# Designing a nanobody against a HigB family toxin

The target is a type II toxin-antitoxin system HigB family toxin from a Candidatus Sumerlaeota bacterium.

Target sequence: MHIISKTHIKKFAAENPQSLPAMEHIIDMLQRAKWKNVNEVRAIFPHADEVEVKSGRKVVVLNAGGNNWRVVVSFHYDRQKAFVLKIMSHAEYSRMKWKKVL

Starting nanobody, numbered sequentially along the chain: EVQLVESGGGLVQAGGFLRLSCELRGSTSGRYVMAWFRQAPGKEREFVAGMFSSAVYAEFVKGRFTISRDNAKSTVYLQMSSLKPEDTAIYFCARFGYDYSTGTPTGNSYWGRGTQVTVSS

The two are predicted to dock like this:
Amino acid sequence: MHIISKTHIKKFAAENPQSLPAMEHIIDMLQRAKWKNVNEVRAIFPHADEVEVKSGRKVVVLNAGGNNWRVVVSFHYDRQKAFVLKIMSHAEYSRMKWKKVL
Amino acid sequence: EVQLVESGGGLVQAGGFLRLSCELRGSTSGRYVMAWFRQAPGKEREFVAGMFSSAVYAEFVKGRFTISRDNAKSTVYLQMSSLKPEDTAIYFCARFGYDYSTGTPTGNSYWGRGTQVTVSS
């Protein structure tokens, strides 16, 4: 798939150098992928979570570096594009998910 | 114990170039993230460049610096060009641990003593 906004990934890795191997792995997996739906995503990322955000769109949350990081992606399966929207620590994700669910 | 030894710093005129080296000594087997940081007087240490299989750069680098590594020599380089007075700082090499089997960071980090880079106008 074509990755849109690799800048977010590169910026996160610059701010968190220890994440660079996990970020490289995410980039490689997304670039090689030809997924047609979220079930195919879950075949590779078994813990991927599909979440509806405030805008009403669906995003997929991937685990990276084991349980250390979360990568929020909007997949456009018809155009084979992956929009990387946000990357955060597990702790940051949990705090934001908690607030958003309430 | 892992030791990081920086060299190649010095005084250079604006627009000039330098090549910094970071030699890893001690038990250096395995894969790890190598990075360059810098600290100017009165400022916090800031990221410059990092490398695992590929490279990532801070925005201020703007293509002027290149990180590379030579695993046979256990050495990491920072090739700096188009140097500006604002690049004046102590440059530090750092190593971050990575558990290849689990794909996770180990939490260990190692830092060199730094090498001074001074860019005159």

All structures here are computer models, and every effect on binding is predicted from them rather than measured.

## CDR1 and CDR2 against the target's helices

Problem: What does V33->Y do in the nanobody's CDR1?

Solution: It is predicted to destabilize the complex greatly. V33 rests against the target's L20 and P21, and the tyrosine candidate has no reliable pose, perhaps because the ring crowds that spot. The starting design remains the parent, the best so far.

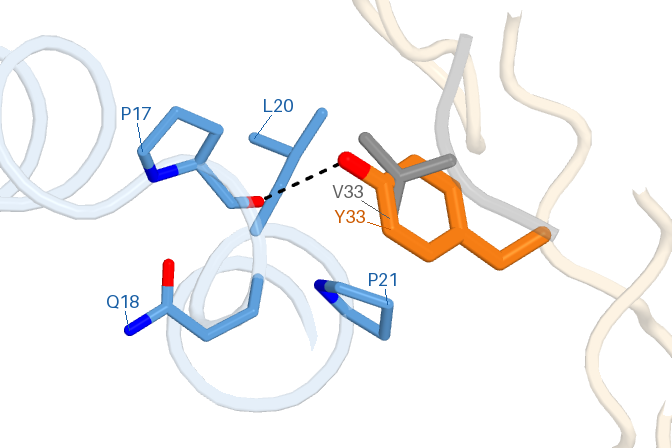
V33->Y near the target's L20 and P21, with the old side chain gray, the new one orange and target residues blue. These views use one predicted model apiece and draw its polar contacts as dashes; the text counts only contacts that most of the models share.

Problem: How does F52->K in CDR2 fare?

Solution: A large destabilization is predicted, so the parent stays. F52 covers the target's L20, P21 and E24. Lysine could in principle pair with E24, but no convincing pose emerges, suggesting that this position needs a nonpolar surface.

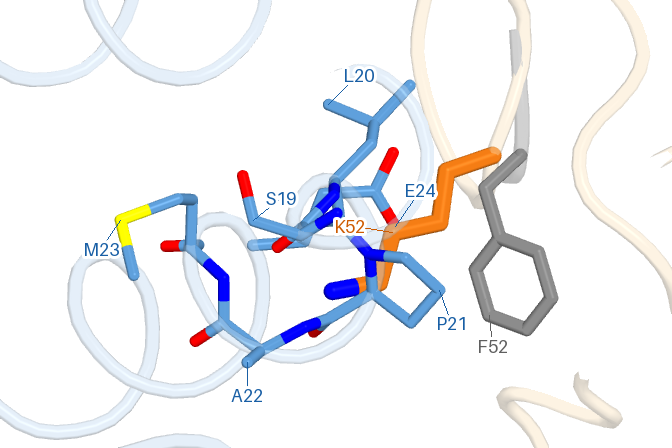
F52->K laid onto the parent's pose, near the target's L20, P21 and E24.

Problem: What follows from S54->G in CDR2?

Solution: The mutation is predicted to stabilize the complex, and this candidate becomes the parent. Serine's two hydrogen bonds to the target's E24 vanish, and glycine makes no lasting contact. The nanobody shifts, however: V33 trades the target's P21 for E24, and framework F47 reaches L20. The new seating may outweigh the lost bonds, even though it brings the binder's R31 near the target's like-charged R32.

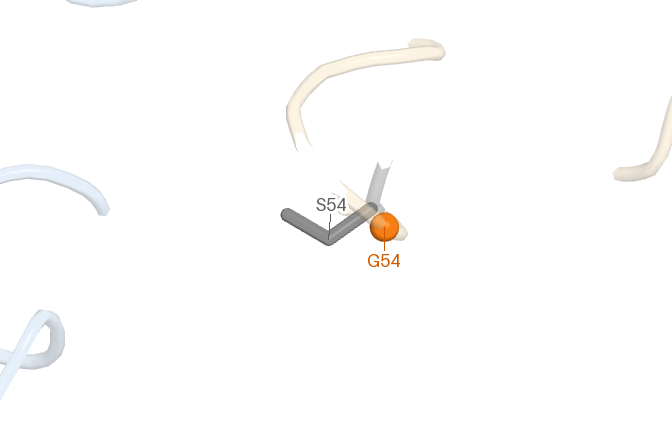
S54->G, with the old binder laid onto the new pose and no target residue close enough to draw.

Problem: What about V56->I, also in CDR2?

Solution: This is predicted to destabilize the complex and is dropped. Valine touches the target's K10 and A14, whereas the longer isoleucine touches A13, A14 and L20. These contacts do not clearly explain the loss.

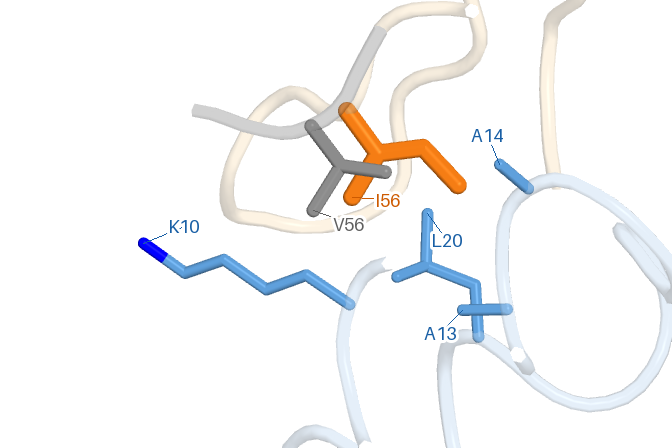
V56->I beside the target's K10, A13, A14 and L20.

## CDR3 near the target's H25

Problem: What do F96->V, Y98->F, Y100->D and S101->Q do together?

Solution: They are predicted to destabilize the complex severely, and none is kept. Position 96 trades the target's L20 and P21 for Q18, while 98 keeps P21 but loses E24 and H25. D100 lacks tyrosine's backbone hydrogen bond to H25 and its contact with M29, and Q101 loses a faint touch on H25. The pose shifts too, so no single mutation can be blamed.

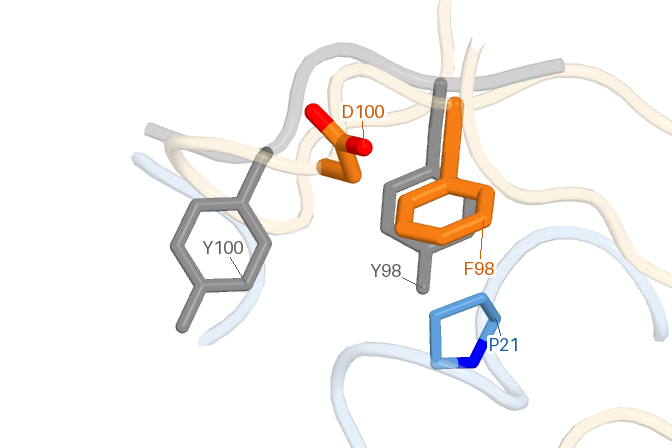
Y98->F and Y100->D near the target's P21, with the old binder laid onto the new pose.

## Around the target's E24

Problem: How does the nanobody respond to S53->L with G54->S?

Solution: The complex is predicted to be far less stable, and the parent stands. Leucine keeps the backbone hydrogen bond to the target's E24 but loses serine's other bond and its contact with I27. S54 bonds to E24 again, and the contacts slide back toward the starting arrangement, which serine at 54 may encourage.

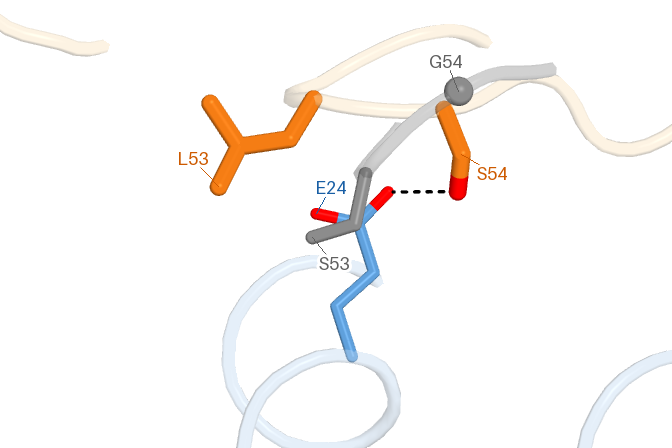
S53->L and G54->S at the target's E24, with the old binder laid onto the new pose.

Problem: What happens when V33->Y accompanies F52->R?

Solution: The pair is predicted to destabilize the complex sharply and is discarded. Y33 hydrogen-bonds to the target's backbone at P17 and Q18, and R52 forms a salt bridge with E24. But the pose moves, and position 52 gives up the target's L20, M23 and I27. The polar gains apparently cannot replace that hydrophobic cover.

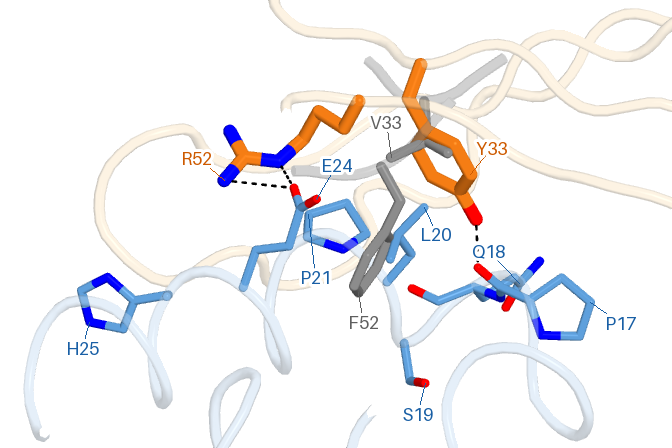
V33->Y and F52->R near the target's P17, Q18 and E24, with the old binder laid onto the new pose.

Problem: What is the effect of S53->L with A58->G?

Solution: Predicted stability is essentially unchanged, so the parent is retained. L53 exchanges the hydrogen bonds to the target's E24 for contacts with K6, I9 and K10, including a backbone bond to K10. Position 58 has no lasting contact either way. Leucine is thus tolerated here, which casts suspicion on S54 in the earlier pairing.

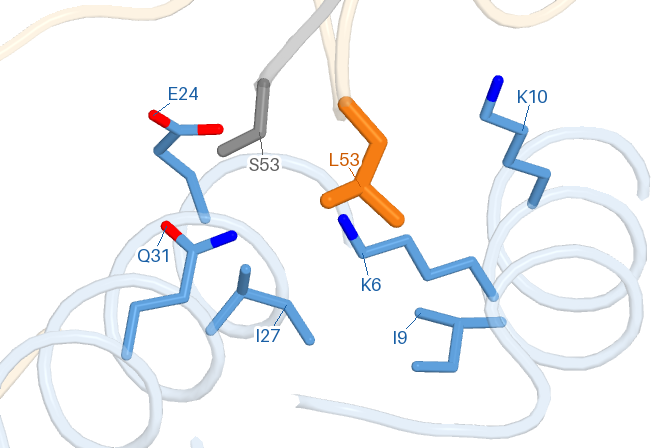
S53->L among the target's K6, I9, K10, E24 and I27.

## CDR3 beside H25 and the target's glycine loop

Problem: Where do Y98->N and G103->Q lead?

Solution: They are predicted to destabilize the complex heavily, and both are dropped. In the parent, Y98 spans the target's P21, E24 and H25, and G103's backbone hydrogen-bonds to H25. The candidate has no dependable pose; losing the ring or crowding the glycine site could each be responsible.

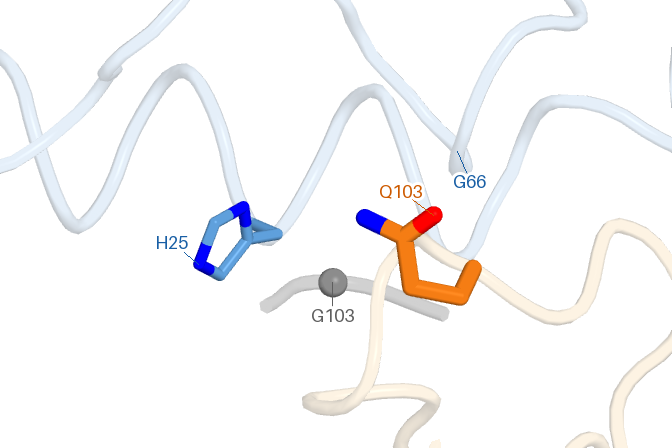
G103->Q laid onto the parent's pose, near the target's H25 and G66.

Problem: What does T102->I do alone?

Solution: Strong destabilization is predicted, leaving the parent in place. Threonine only grazes the target's H25, yet the isoleucine candidate cannot be placed with confidence. So faint a contact does not account for the result.

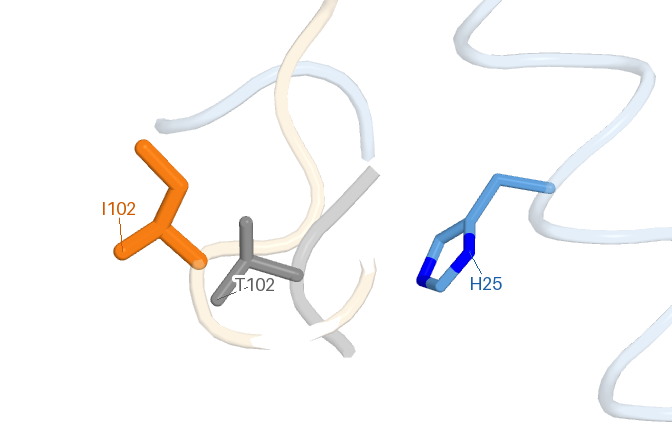
T102->I near the target's H25.

Problem: How do Y57->S in CDR2 and T104->I in CDR3 fare?

Solution: Together they are predicted to destabilize the complex, and neither is kept. Position 57 brushes the target's A14 before and after. I104 settles against the target's G66, where threonine only skimmed G65 and G66. The binder's V33 gains P21 while V56 loses A14, leaving no clear cause.

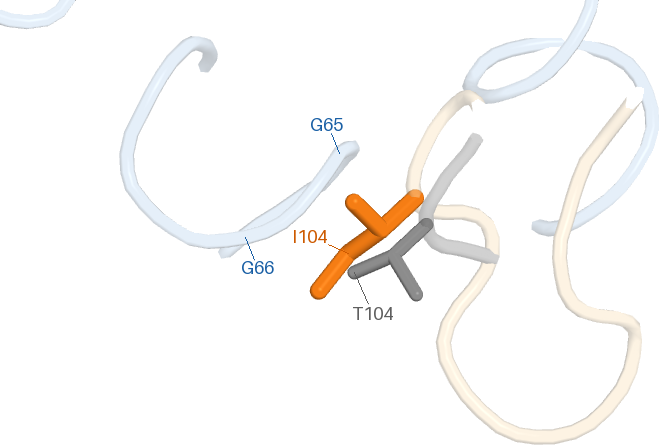
T104->I beside the target's G65 and G66.

## CDR2 between the target's K10 and I27

Problem: What comes of S53->Y?

Solution: Tyrosine is predicted to destabilize the complex, so serine stays. Y53 contacts the target's K10, I27 and Q31 and makes a backbone bond to K10, but loses both hydrogen bonds to E24. Leucine made a similar trade without apparent cost, so the rigid ring may simply fit less well.

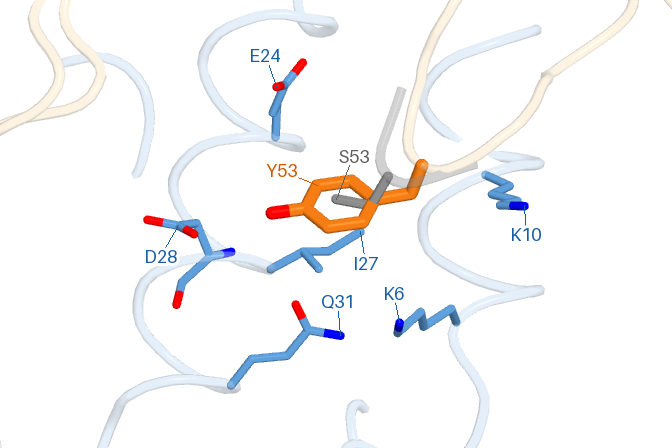
S53->Y near the target's K10, E24, I27 and Q31.

Problem: What do F52->L and S53->D do together?

Solution: They are predicted to stabilize the complex and give the new parent. L52 keeps phenylalanine's contacts with the target's L20, M23, E24 and I27 and adds K10. D53 forms salt bridges with the target's K6 and K10, plus backbone bonds to K10 and E24. Matching charges while preserving hydrophobic cover plausibly helps, though the two contributions cannot be separated.

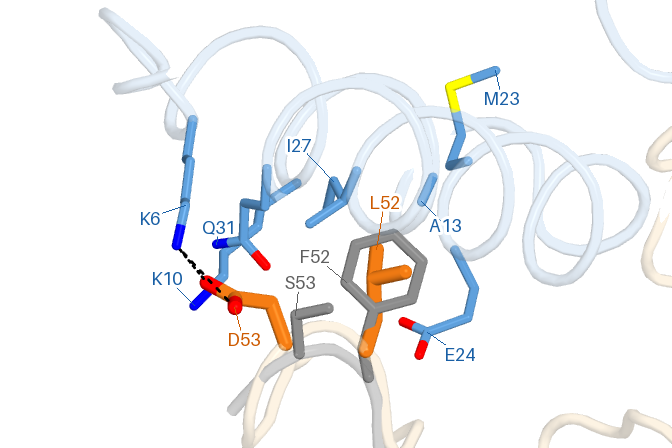
F52->L and S53->D near the target's K6, K10, M23, E24 and I27.

Problem: How does the combination L52->Y, V56->I, Y57->R and P105->I behave?

Solution: It is predicted to destabilize the complex markedly, and the parent holds. No trustworthy pose is found. The parent's L52 touches the target from K10 across to I27 and V56 meets K10 and A14, while Y57 and P105 make little or no contact. Tyrosine might crowd position 52, but the cause is unresolved.

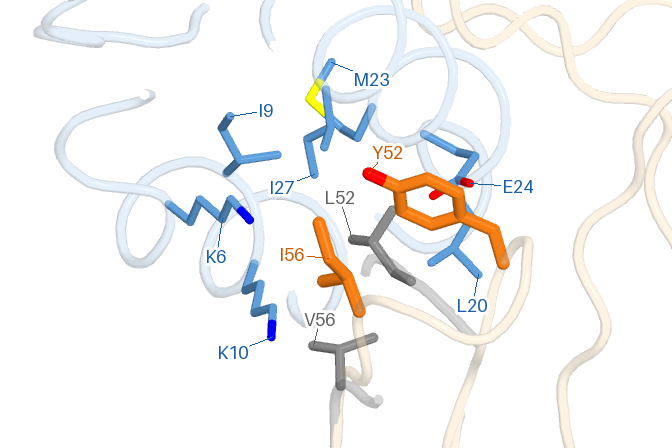
L52->Y and V56->I laid onto the parent's pose, near the target's K10, L20, M23 and I27.

Problem: What results from D53->S, G54->W, A55->M and V56->I?

Solution: This set is predicted to stabilize the complex and becomes the parent. W54 lies against the target's I3, K6, I9, K10 and I27 and hydrogen-bonds to Q31, where glycine offered nothing. S53 gives up the salt bridges but again bonds twice to E24. M55 loses alanine's backbone bond to K10, I56 adds A13, and L52 releases K10 and I27. Isoleucine at 56 was unfavorable alone, so it may be context-dependent or merely carried along.

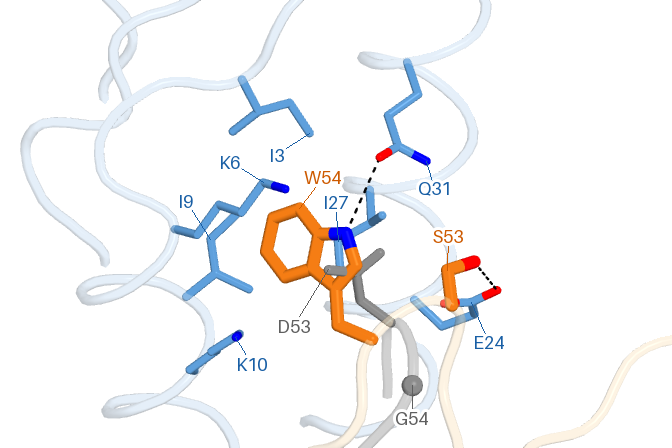
D53->S and G54->W near the target's I3, K6, I9, K10, E24, I27 and Q31.

Problem: What does W54->S do in this setting?

Solution: A steep loss of stability is predicted, so tryptophan stays. Serine only brushes the target's K10, and the binder's L52 also loses M23. This single mutation supports a major role for the indole, which can cover aliphatic side chains and lysine stems while donating a hydrogen bond.

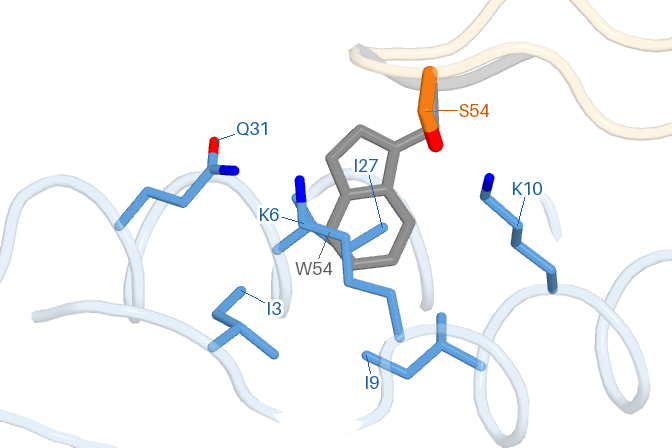
W54->S near the target's I3, K6, I9, K10, I27 and Q31.

## What this target wants from a binder

The best design carries F52->L, S54->W, A55->M and V56->I relative to the start, and is predicted to form a far more stable complex, with a confidently modelled interface.

Final sequence: EVQLVESGGGLVQAGGFLRLSCELRGSTSGRYVMAWFRQAPGKEREFVAGMLSWMIYAEFVKGRFTISRDNAKSTVYLQMSSLKPEDTAIYFCARFGYDYSTGTPTGNSYWGRGTQVTVSS

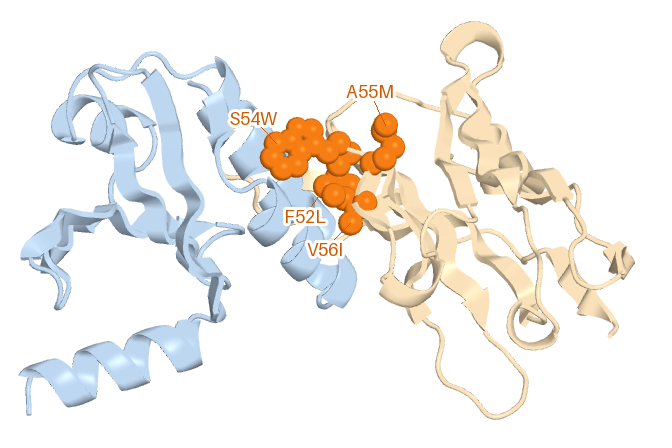
The final complex, with the target pale blue, the binder pale orange and side chains that differ from the start as orange spheres.

The predictions favor a CDR2 that covers the target's helices with nonpolar side chains: tryptophan at 54 against I3, I9 and I27, and leucine or phenylalanine at 52 over L20 and M23. At 53 they favor a small polar residue, either serine bonding to the target's E24 or, alongside L52 and G54, aspartate pairing with K6 and K10.

The binder's V33, F37 and F47 cover the stretch around the target's P17 and L20, I56 meets A13 and A14, and R31 forms a salt bridge with D28. In CDR3, Y98 and Y100 hold the region around the target's H25, and every candidate altering that loop fares worse.

The predictions argue against positive charge at 52, tyrosine at 33 or 53, serine at 54 and isoleucine at 102. An added hydrogen bond or salt bridge appears to be a poor trade when it costs hydrophobic cover.